# Designing a minibinder for an Aquirufa methyltransferase

The target is methylated-DNA--[protein]-cysteine S-methyltransferase from Aquirufa.

Target sequence: MPNSEFYFSSPIGILRVELADAGLRSCSFVEVEESEKNFHSVEIQLIKEILETYFKTGILQEYQIDPSVGTLFQQKVWAALREIPTGTTATYAEIAKRLEMPKGAQAVGNANGQNPILLFHPCHRVIGSTGKLVGYSGGLWRKEWLLAKEGATLF

Starting binder: SLADYPYPREDILSAARRLARMIRRRRAHPSGSRARRRRARRADRRHARLIERLMEANGISLDEV

Modelled complex:
């Protein structure tokens, strides 16, 4: 089945979301909505409600992720991100340790930065060892906003 | 609201069947922590309640899924 896409207007910009039968494939911030590509379905409306609730409350309900997205290592890192509760953070080194790679912080950081499904893989919750934000594919100002919305301590 | 949108009957049935398949696959291959699995089950129940409301509004019974 062909992928579908839709756009969601958030307080911090427009999200483009790509969905397949097996689940979410991408979620990223874009500058321009391509409204002629907007698709509408029961599942898309559910995802829109999940996003609305998140931007109001800081609580993101889970949705199925397409298991074909990313390499096996990337998928392991992104799964570990989903274990970080809202309102908290983890360091790259802590994630590497959870994956039994105590010297793997840089590899974790690379996989974290390659996350195609923002919010649902909560890469914004991973920070540097000194508490610095380091990077975010949507820009550090969005990372700060998301952490503040979730009630996490900012640096 | 989702309840106000006029989905075709077959779109609602297809959504119900997709959810059932996703839940079945997850039960066959459980993964993640206890806490994450609880969150996934809550998400499934929310998704199911939405579909059940759409089915009710459109006169669709569970027997058709």
């Amino acid at each position: 089945m062909p992928n579908s896409e839709f756009y969601f207007s958030s307080p911090i910009g427009i999200l483009r979301v790509e969905l397949a039968d097996a689940g979410l494939r991408s979620c990223s911030f874009v500058e321009v909505e391509e409204s002629e590509k907007n698709f509408h379905s029961v599942e898309i409306q559910l995802i829109k409600e999940i996003l609305e609730t998140y931007f109001k409350t800081g609580i993101l309900q889970e949705y199925q992720i397409d298991p074909s997205v990313g390499t096996l290592f990337q998928q392991k890192v992104w799964a570990a991100l989903r274990e970080i509760p809202t309102g908290t953070t983890a360091t790259y080194a802590e994630i590497a340790k959870r994956l039994e790679m105590p010297k793997g912080a840089q590899a974790v950081g690379n996989a974290n930065g390659q996350n195609p499904i923002l919010l649902f893989h909560p890469c914004h919750r991973v920070i540097g060892s000194t508490g610095k934000l380091v990077g975010y594919s949507g820009g550090l100002w969005r990372k700060e906003w998301l952490l503040a919305k979730e009630g996490a301590t900012l640096f | 609201s989702l309840a106000d949108y006029p989905y075709p009957r077959e779109d609602i049935l297809s959504a119900a069947r997709r959810l059932a398949r996703m839940i079945r696959r997850r039960r066959a291959h459980p993964s993640g922590s206890r806490a994450r699995r609880r969150r996934a089950r809550r998400a499934d129940r929310r998704h199911a309640r939405l579909i059940e409301r759409l089915m009710e509004a459109n006169g669709i019974s569970l027997d058709e899924v």

All structures and outcomes here come from computed predictions, not measurements.

## Design 1

Q: Could you assess whether Met22Tyr + Arg27Glu makes a better or a worse binder?

A: Better, as predicted. In the binder's first helix, Tyr22 keeps methionine's contact with target Gln64, adds Ala22 and hydrogen-bonds to the Asp21 backbone. Neither residue at 27 holds steady contact. The ring and hydroxyl plausibly help, though the swaps come together. This becomes the parent.

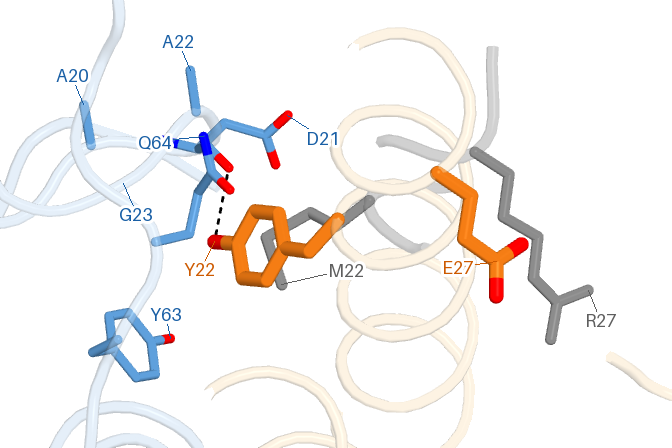
Met22Tyr + Arg27Glu near target Asp21, Ala22 and Gln64, with old side chains gray, new ones orange and target residues blue. Only one of the repeated predictions is pictured each time, with dashes for its possible hydrogen bonds; the text counts only contacts that most of the models share.

## Design 2

Q: Is Arg25Ala + Ile51Asp likely to make the binder stickier?

A: No, it is predicted to be far less sticky, with no reliable placement. In the parent, Arg25 only grazes target Ala22, and Ile51 grazes Val42. A charge near that greasy valine may be costly, or the binder's fold may suffer.

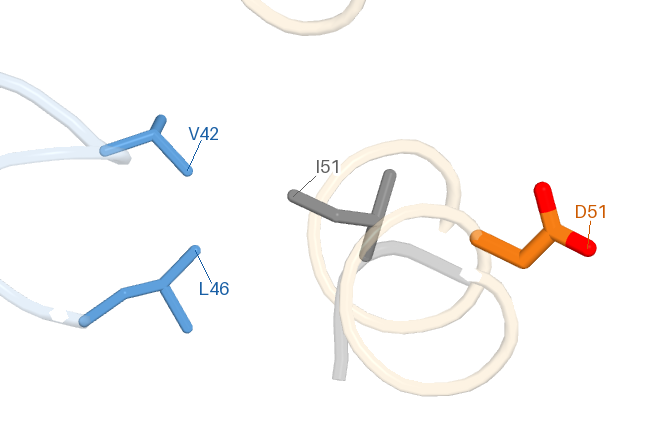
Ile51Asp overlaid on the parent's pose, near target Val42 and Leu46.

## Design 3

Q: How would Tyr22Met + His47Asn change the interaction?

A: It is expected to weaken it. Met22 loses target Asp21 and Ala22. In the second helix, Asn47 trades histidine's packing against target Tyr63 for Leu46 and a hydrogen bond to Gln61. Losing either ring could matter. The parent stays.

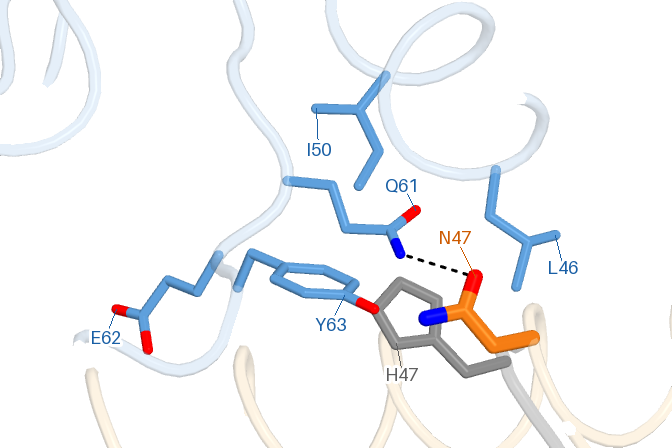
His47Asn beside target Leu46, Gln61 and Tyr63.

## Design 4

Q: Is Arg18His + Arg46Glu harmful or helpful?

A: Helpful, the model suggests. His18 replaces salt bridges to target Asp21 and Glu43 with hydrogen bonds, while Glu46 keeps a hydrogen bond to target Gln61. Binder Asp11 gains one to Ser41, but the binder's opening loop releases target His40. These exchanges don't clearly explain the gain. Both swaps carry forward.

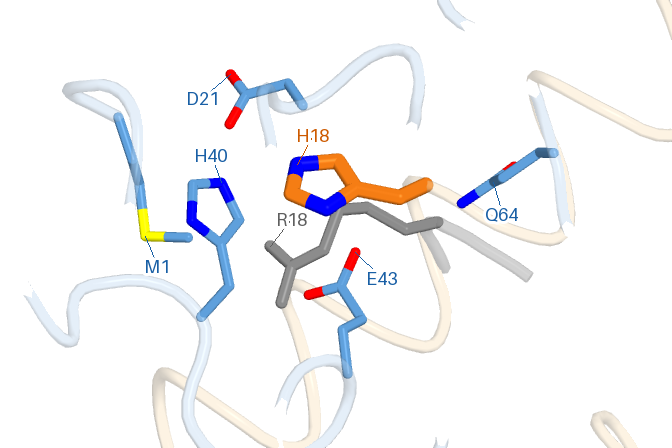
Arg18His near target Asp21 and Glu43.

## Design 5

Q: May I ask whether Asp11Trp + Ala43Val is good or bad news for binding?

A: Very bad news in the prediction, which finds no dependable pose. Tryptophan removes the carboxylate that hydrogen-bonds to target Ser41. Valine, branched and less suited to helices, replaces an alanine resting against target Gln61. Either could crowd the interface.

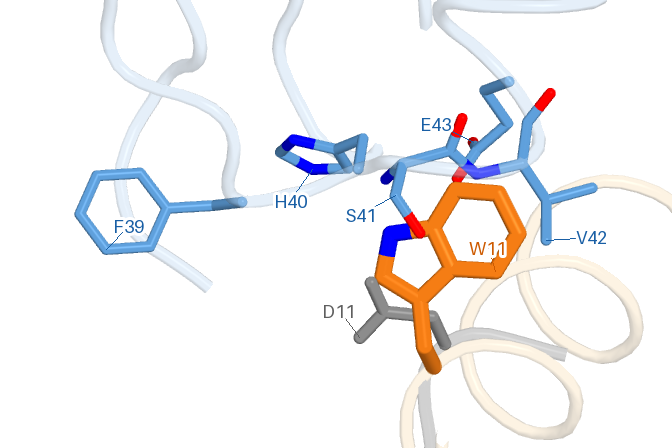
Asp11Trp overlaid on the parent's pose, near target His40, Ser41 and Val42.

## Design 6

Q: Does Gly32Glu + Arg36Asn make a better or a worse binder?

A: A far worse one, by prediction, and its position is uncertain. The parent's Arg36 lies against target Arg82 and forms a salt bridge with Glu83, which loop residue Gly32 skims. Removing a positive charge and adding a negative one probably suits that glutamate poorly.

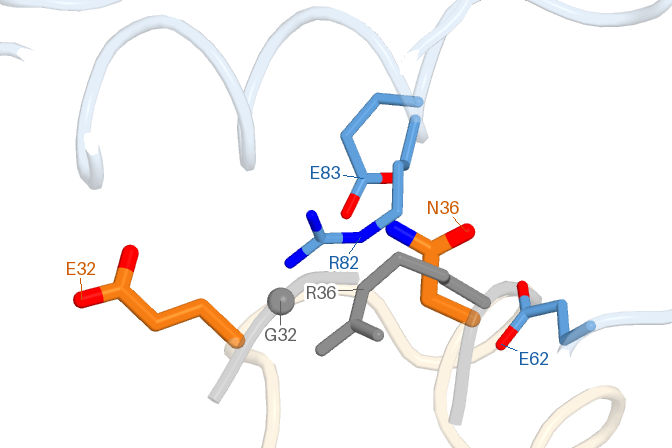
Gly32Glu + Arg36Asn overlaid on the parent's pose, near target Glu62, Arg82 and Glu83.

## Design 7

Q: Is Ala43Glu + Leu54Glu likely to make the binder stickier?

A: No, far less sticky in the model, and the binder sits differently. Ala43 and Leu54 pack against target Gln61 and Val42 respectively; Glu43 holds no steady contact, and Glu54 merely brushes Ser9. Charges seem ill-suited to replace this nonpolar packing.

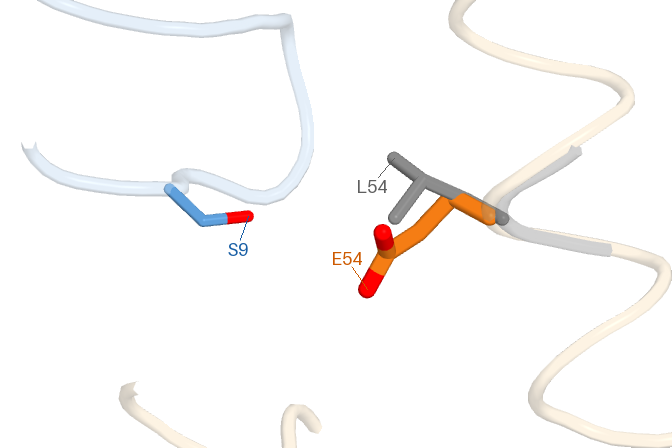
Leu54Glu near target Ser9, with the parent overlaid on the new pose.

## Design 8

Q: How would Tyr7Phe change the interaction?

A: It is predicted to strengthen it greatly. In the opening loop, both rings lie against target Ser41, Val42 and Gln45. Only a hydroxyl goes, so perhaps this spot disfavors burying a polar group. Binder His47 also gains a hydrogen bond to target Gln64, while Leu2 and Glu46 lose theirs. This is the new parent.

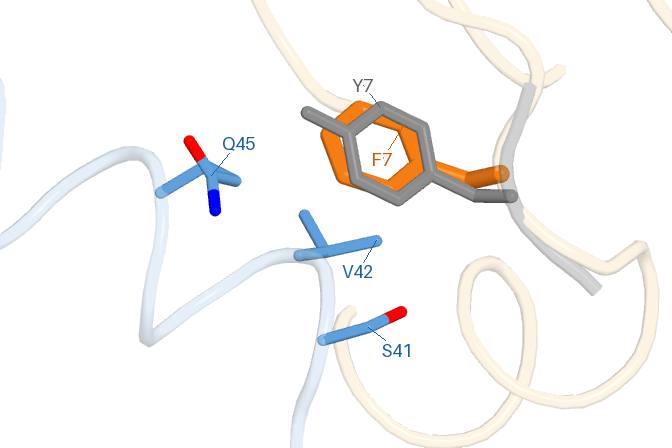
Tyr7Phe against target Ser41, Val42 and Gln45.

## Design 9

Q: Is Ser14Gly + Glu46Gln harmful or helpful?

A: Harmful, according to the prediction. Gly14 loses serine's contact with target Met1 and only skims Glu43; glycine may also loosen the first helix. Either residue at binder position 46 scarcely reaches target Gln61. Neither swap is kept.

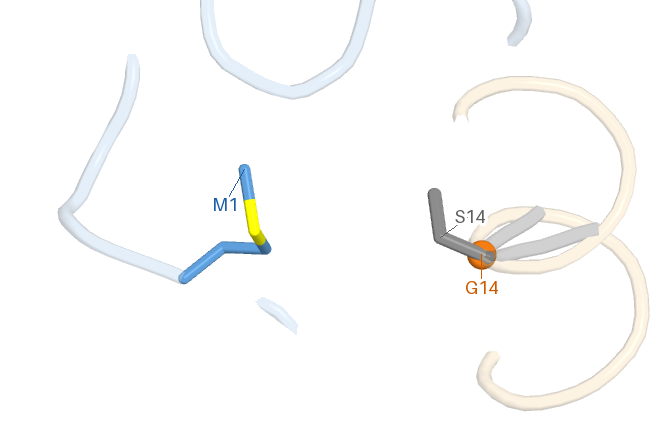
Ser14Gly near target Met1.

## Design 10

Q: Would Arg36Lys + Glu46Asp be good or bad news for binding?

A: Very bad news, as modelled, with a changed pose. Arg36 pairs with target Glu62 and packs against Arg82 and Glu83, whereas Lys36 finds no lasting partner. Position 46 moves from grazing target Gln61 to grazing Glu31. Both charges are preserved, so side-chain shape and reach may matter.

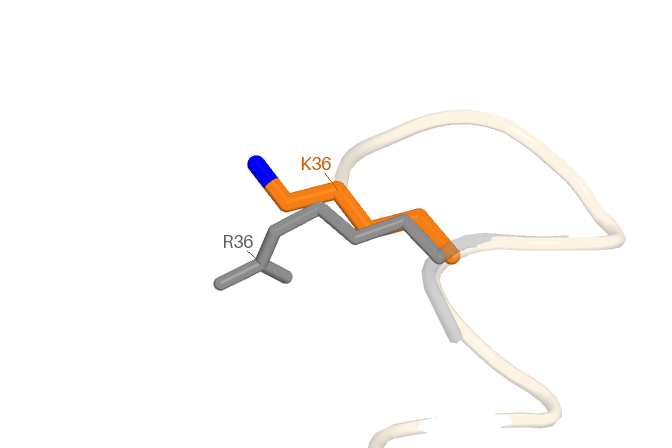
Arg36Lys, with the parent overlaid on the new pose and no target residue close enough to draw.

## Design 11

Q: Could you assess whether Tyr22Met + Glu46Arg makes a better or a worse binder?

A: Worse, the model says. Met22 keeps target Gln64 and adds Tyr63, and Arg46 hydrogen-bonds to target Gln61. However, binder Arg36 loses its Glu62 salt bridge and His47 leaves Tyr63, which may outweigh the gains. The parent stands.

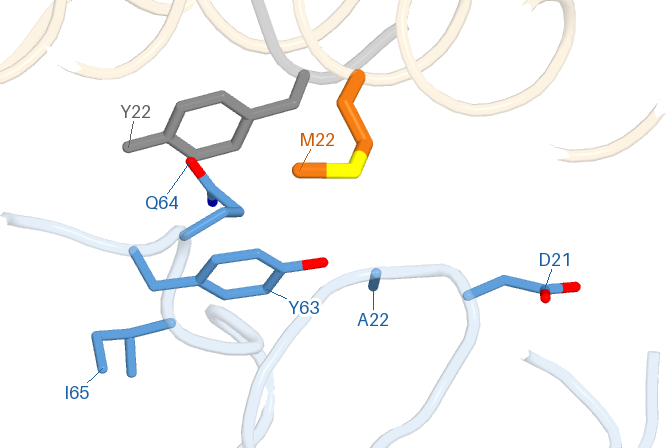
Tyr22Met near target Tyr63 and Gln64.

## Design 12

Q: Is His18Arg + Leu19Phe likely to make the binder stickier?

A: Yes, it is predicted to be stickier. Arg18 trades histidine's hydrogen bonds for a salt bridge with target Glu43 and packs against Asp21 and His40. Phe19, like leucine, only grazes target Gln64. Arginine suits the acidic patch, but histidine also featured in a gain, so credit stays uncertain. Both swaps join the parent.

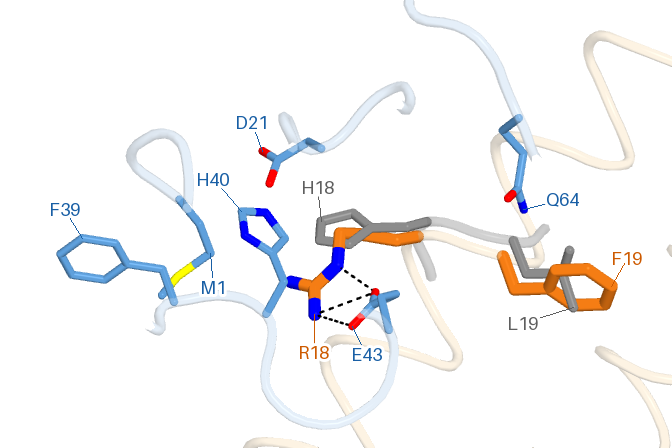
His18Arg + Leu19Phe near target Asp21, His40, Glu43 and Gln64.

## Design 13

Q: How would Leu2Tyr + Arg36His change the interaction?

A: It is expected to weaken it sharply. Leu2 touches target Gln45, Leu46 and Glu49; bulkier Tyr2 keeps only Gln45. Shorter, mostly neutral His36 still reaches target Glu62 and Glu83 but forms neither of arginine's salt bridges. Both losses could contribute.

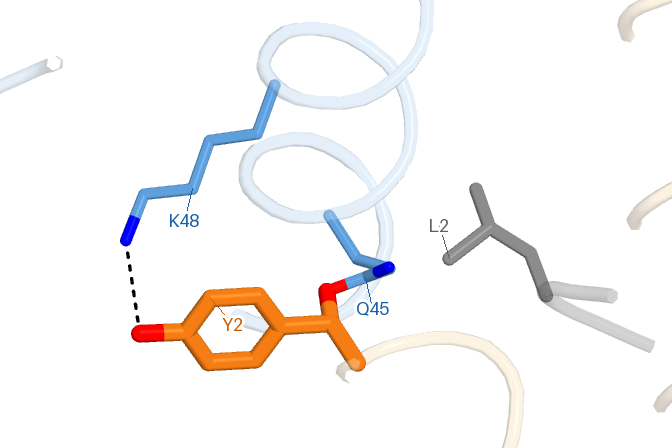
Leu2Tyr near target Gln45 and Lys48, with the parent overlaid on the new pose.

## Design 14

Q: Is Phe7Tyr + Tyr22Met harmful or helpful?

A: Very harmful, by prediction. Tyr7 keeps target Ser41 and Val42 but loses Gln45. Met22 touches Gln64 as tyrosine does, while binder His47 loses its hydrogen bond there. Given design 8, the restored hydroxyl is a likely contributor.

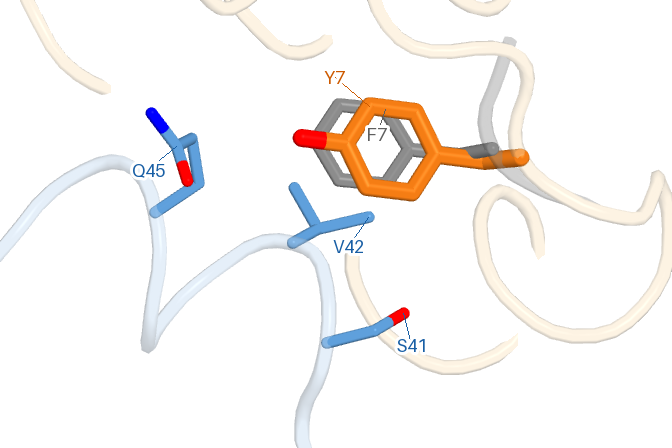
Phe7Tyr beside target Ser41, Val42 and Gln45.

## Design 15

Q: May I ask whether Phe7Met is good or bad news for binding?

A: Bad news, in the model. Met7 retains only Val42 of phenylalanine's three target partners, and binder Leu2 loses target Leu46. A flexible nonpolar chain apparently covers this surface less well than a flat ring. Phe7 stays.

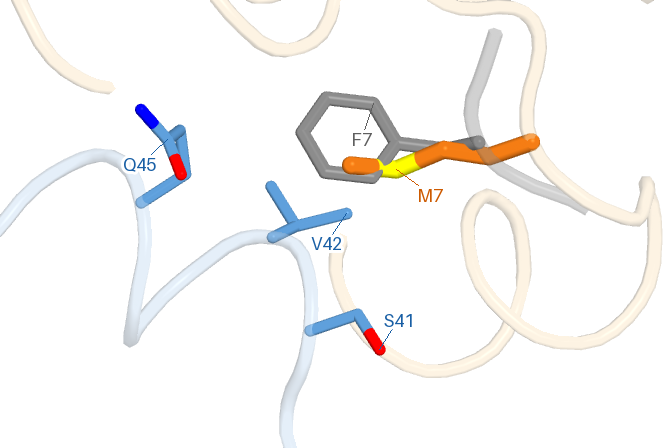
Phe7Met beside target Ser41, Val42 and Gln45.

## Design 16

Q: Does Arg18Leu + Ala43Arg make a better or a worse binder?

A: A far worse one is predicted, and it docks differently. Leu18 abandons target Asp21, His40 and Glu43 for Glu144 and Trp145. Arg43 loses alanine's packing against target Gln61 and Glu62. A missing polar partner, added bulk or both may be responsible.

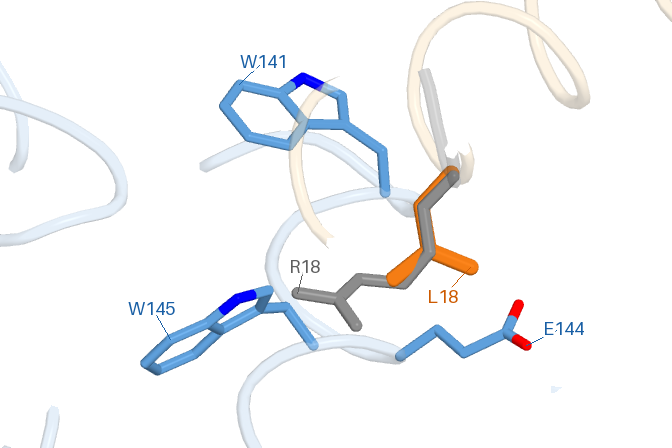
Arg18Leu near target Trp141, Glu144 and Trp145, with the parent overlaid on the new pose.

## What this target wants

Design 12 is the best overall, with a confidently modelled interface and far better predicted binding than the start. It carries Tyr7Phe + Leu19Phe + Met22Tyr + Arg27Glu + Arg46Glu.

Final binder: SLADYPFPREDILSAARRFARYIRRREAHPSGSRARRRRARRADREHARLIERLMEANGISLDEV

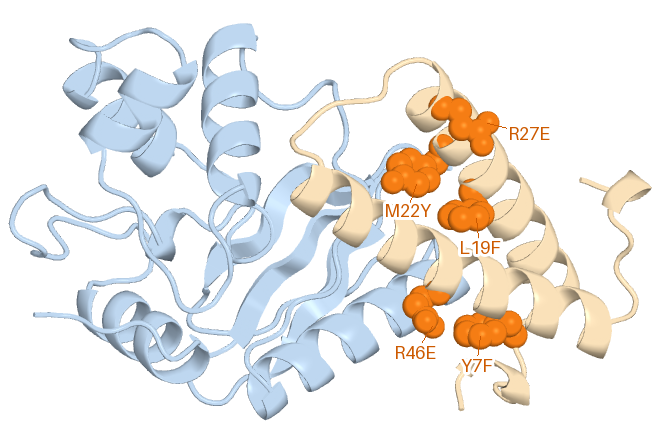
The final complex, with the target pale blue, the binder pale orange and side chains that differ from the start as orange spheres.

The predictions favor nonpolar cover for the target helix bearing Val42 and Leu46, supplied by binder Leu2, Phe7, Ala15 and Leu50, with Asp11 hydrogen-bonding to target Ser41. Phe7 has the clearest support, beating tyrosine and methionine in single swaps.

The other preferences rest on paired swaps or contacts alone. Binder position 18 suits arginine or histidine beside target Asp21 and Glu43. Binder Ser33, Arg36 and Arg39 engage the patch of target Glu62, Arg82 and Glu83, and every design replacing Arg36 fares far worse. Along the target's Gln61 to Gln64 loop, the predictions favor rings at binder positions 22 and 47 and a small alanine at 43.

They argue against larger residues at binder position 43, bulky aromatics at 2 or 11, glycine at 14, leucine at 18 and acids at 32, 51 or 54.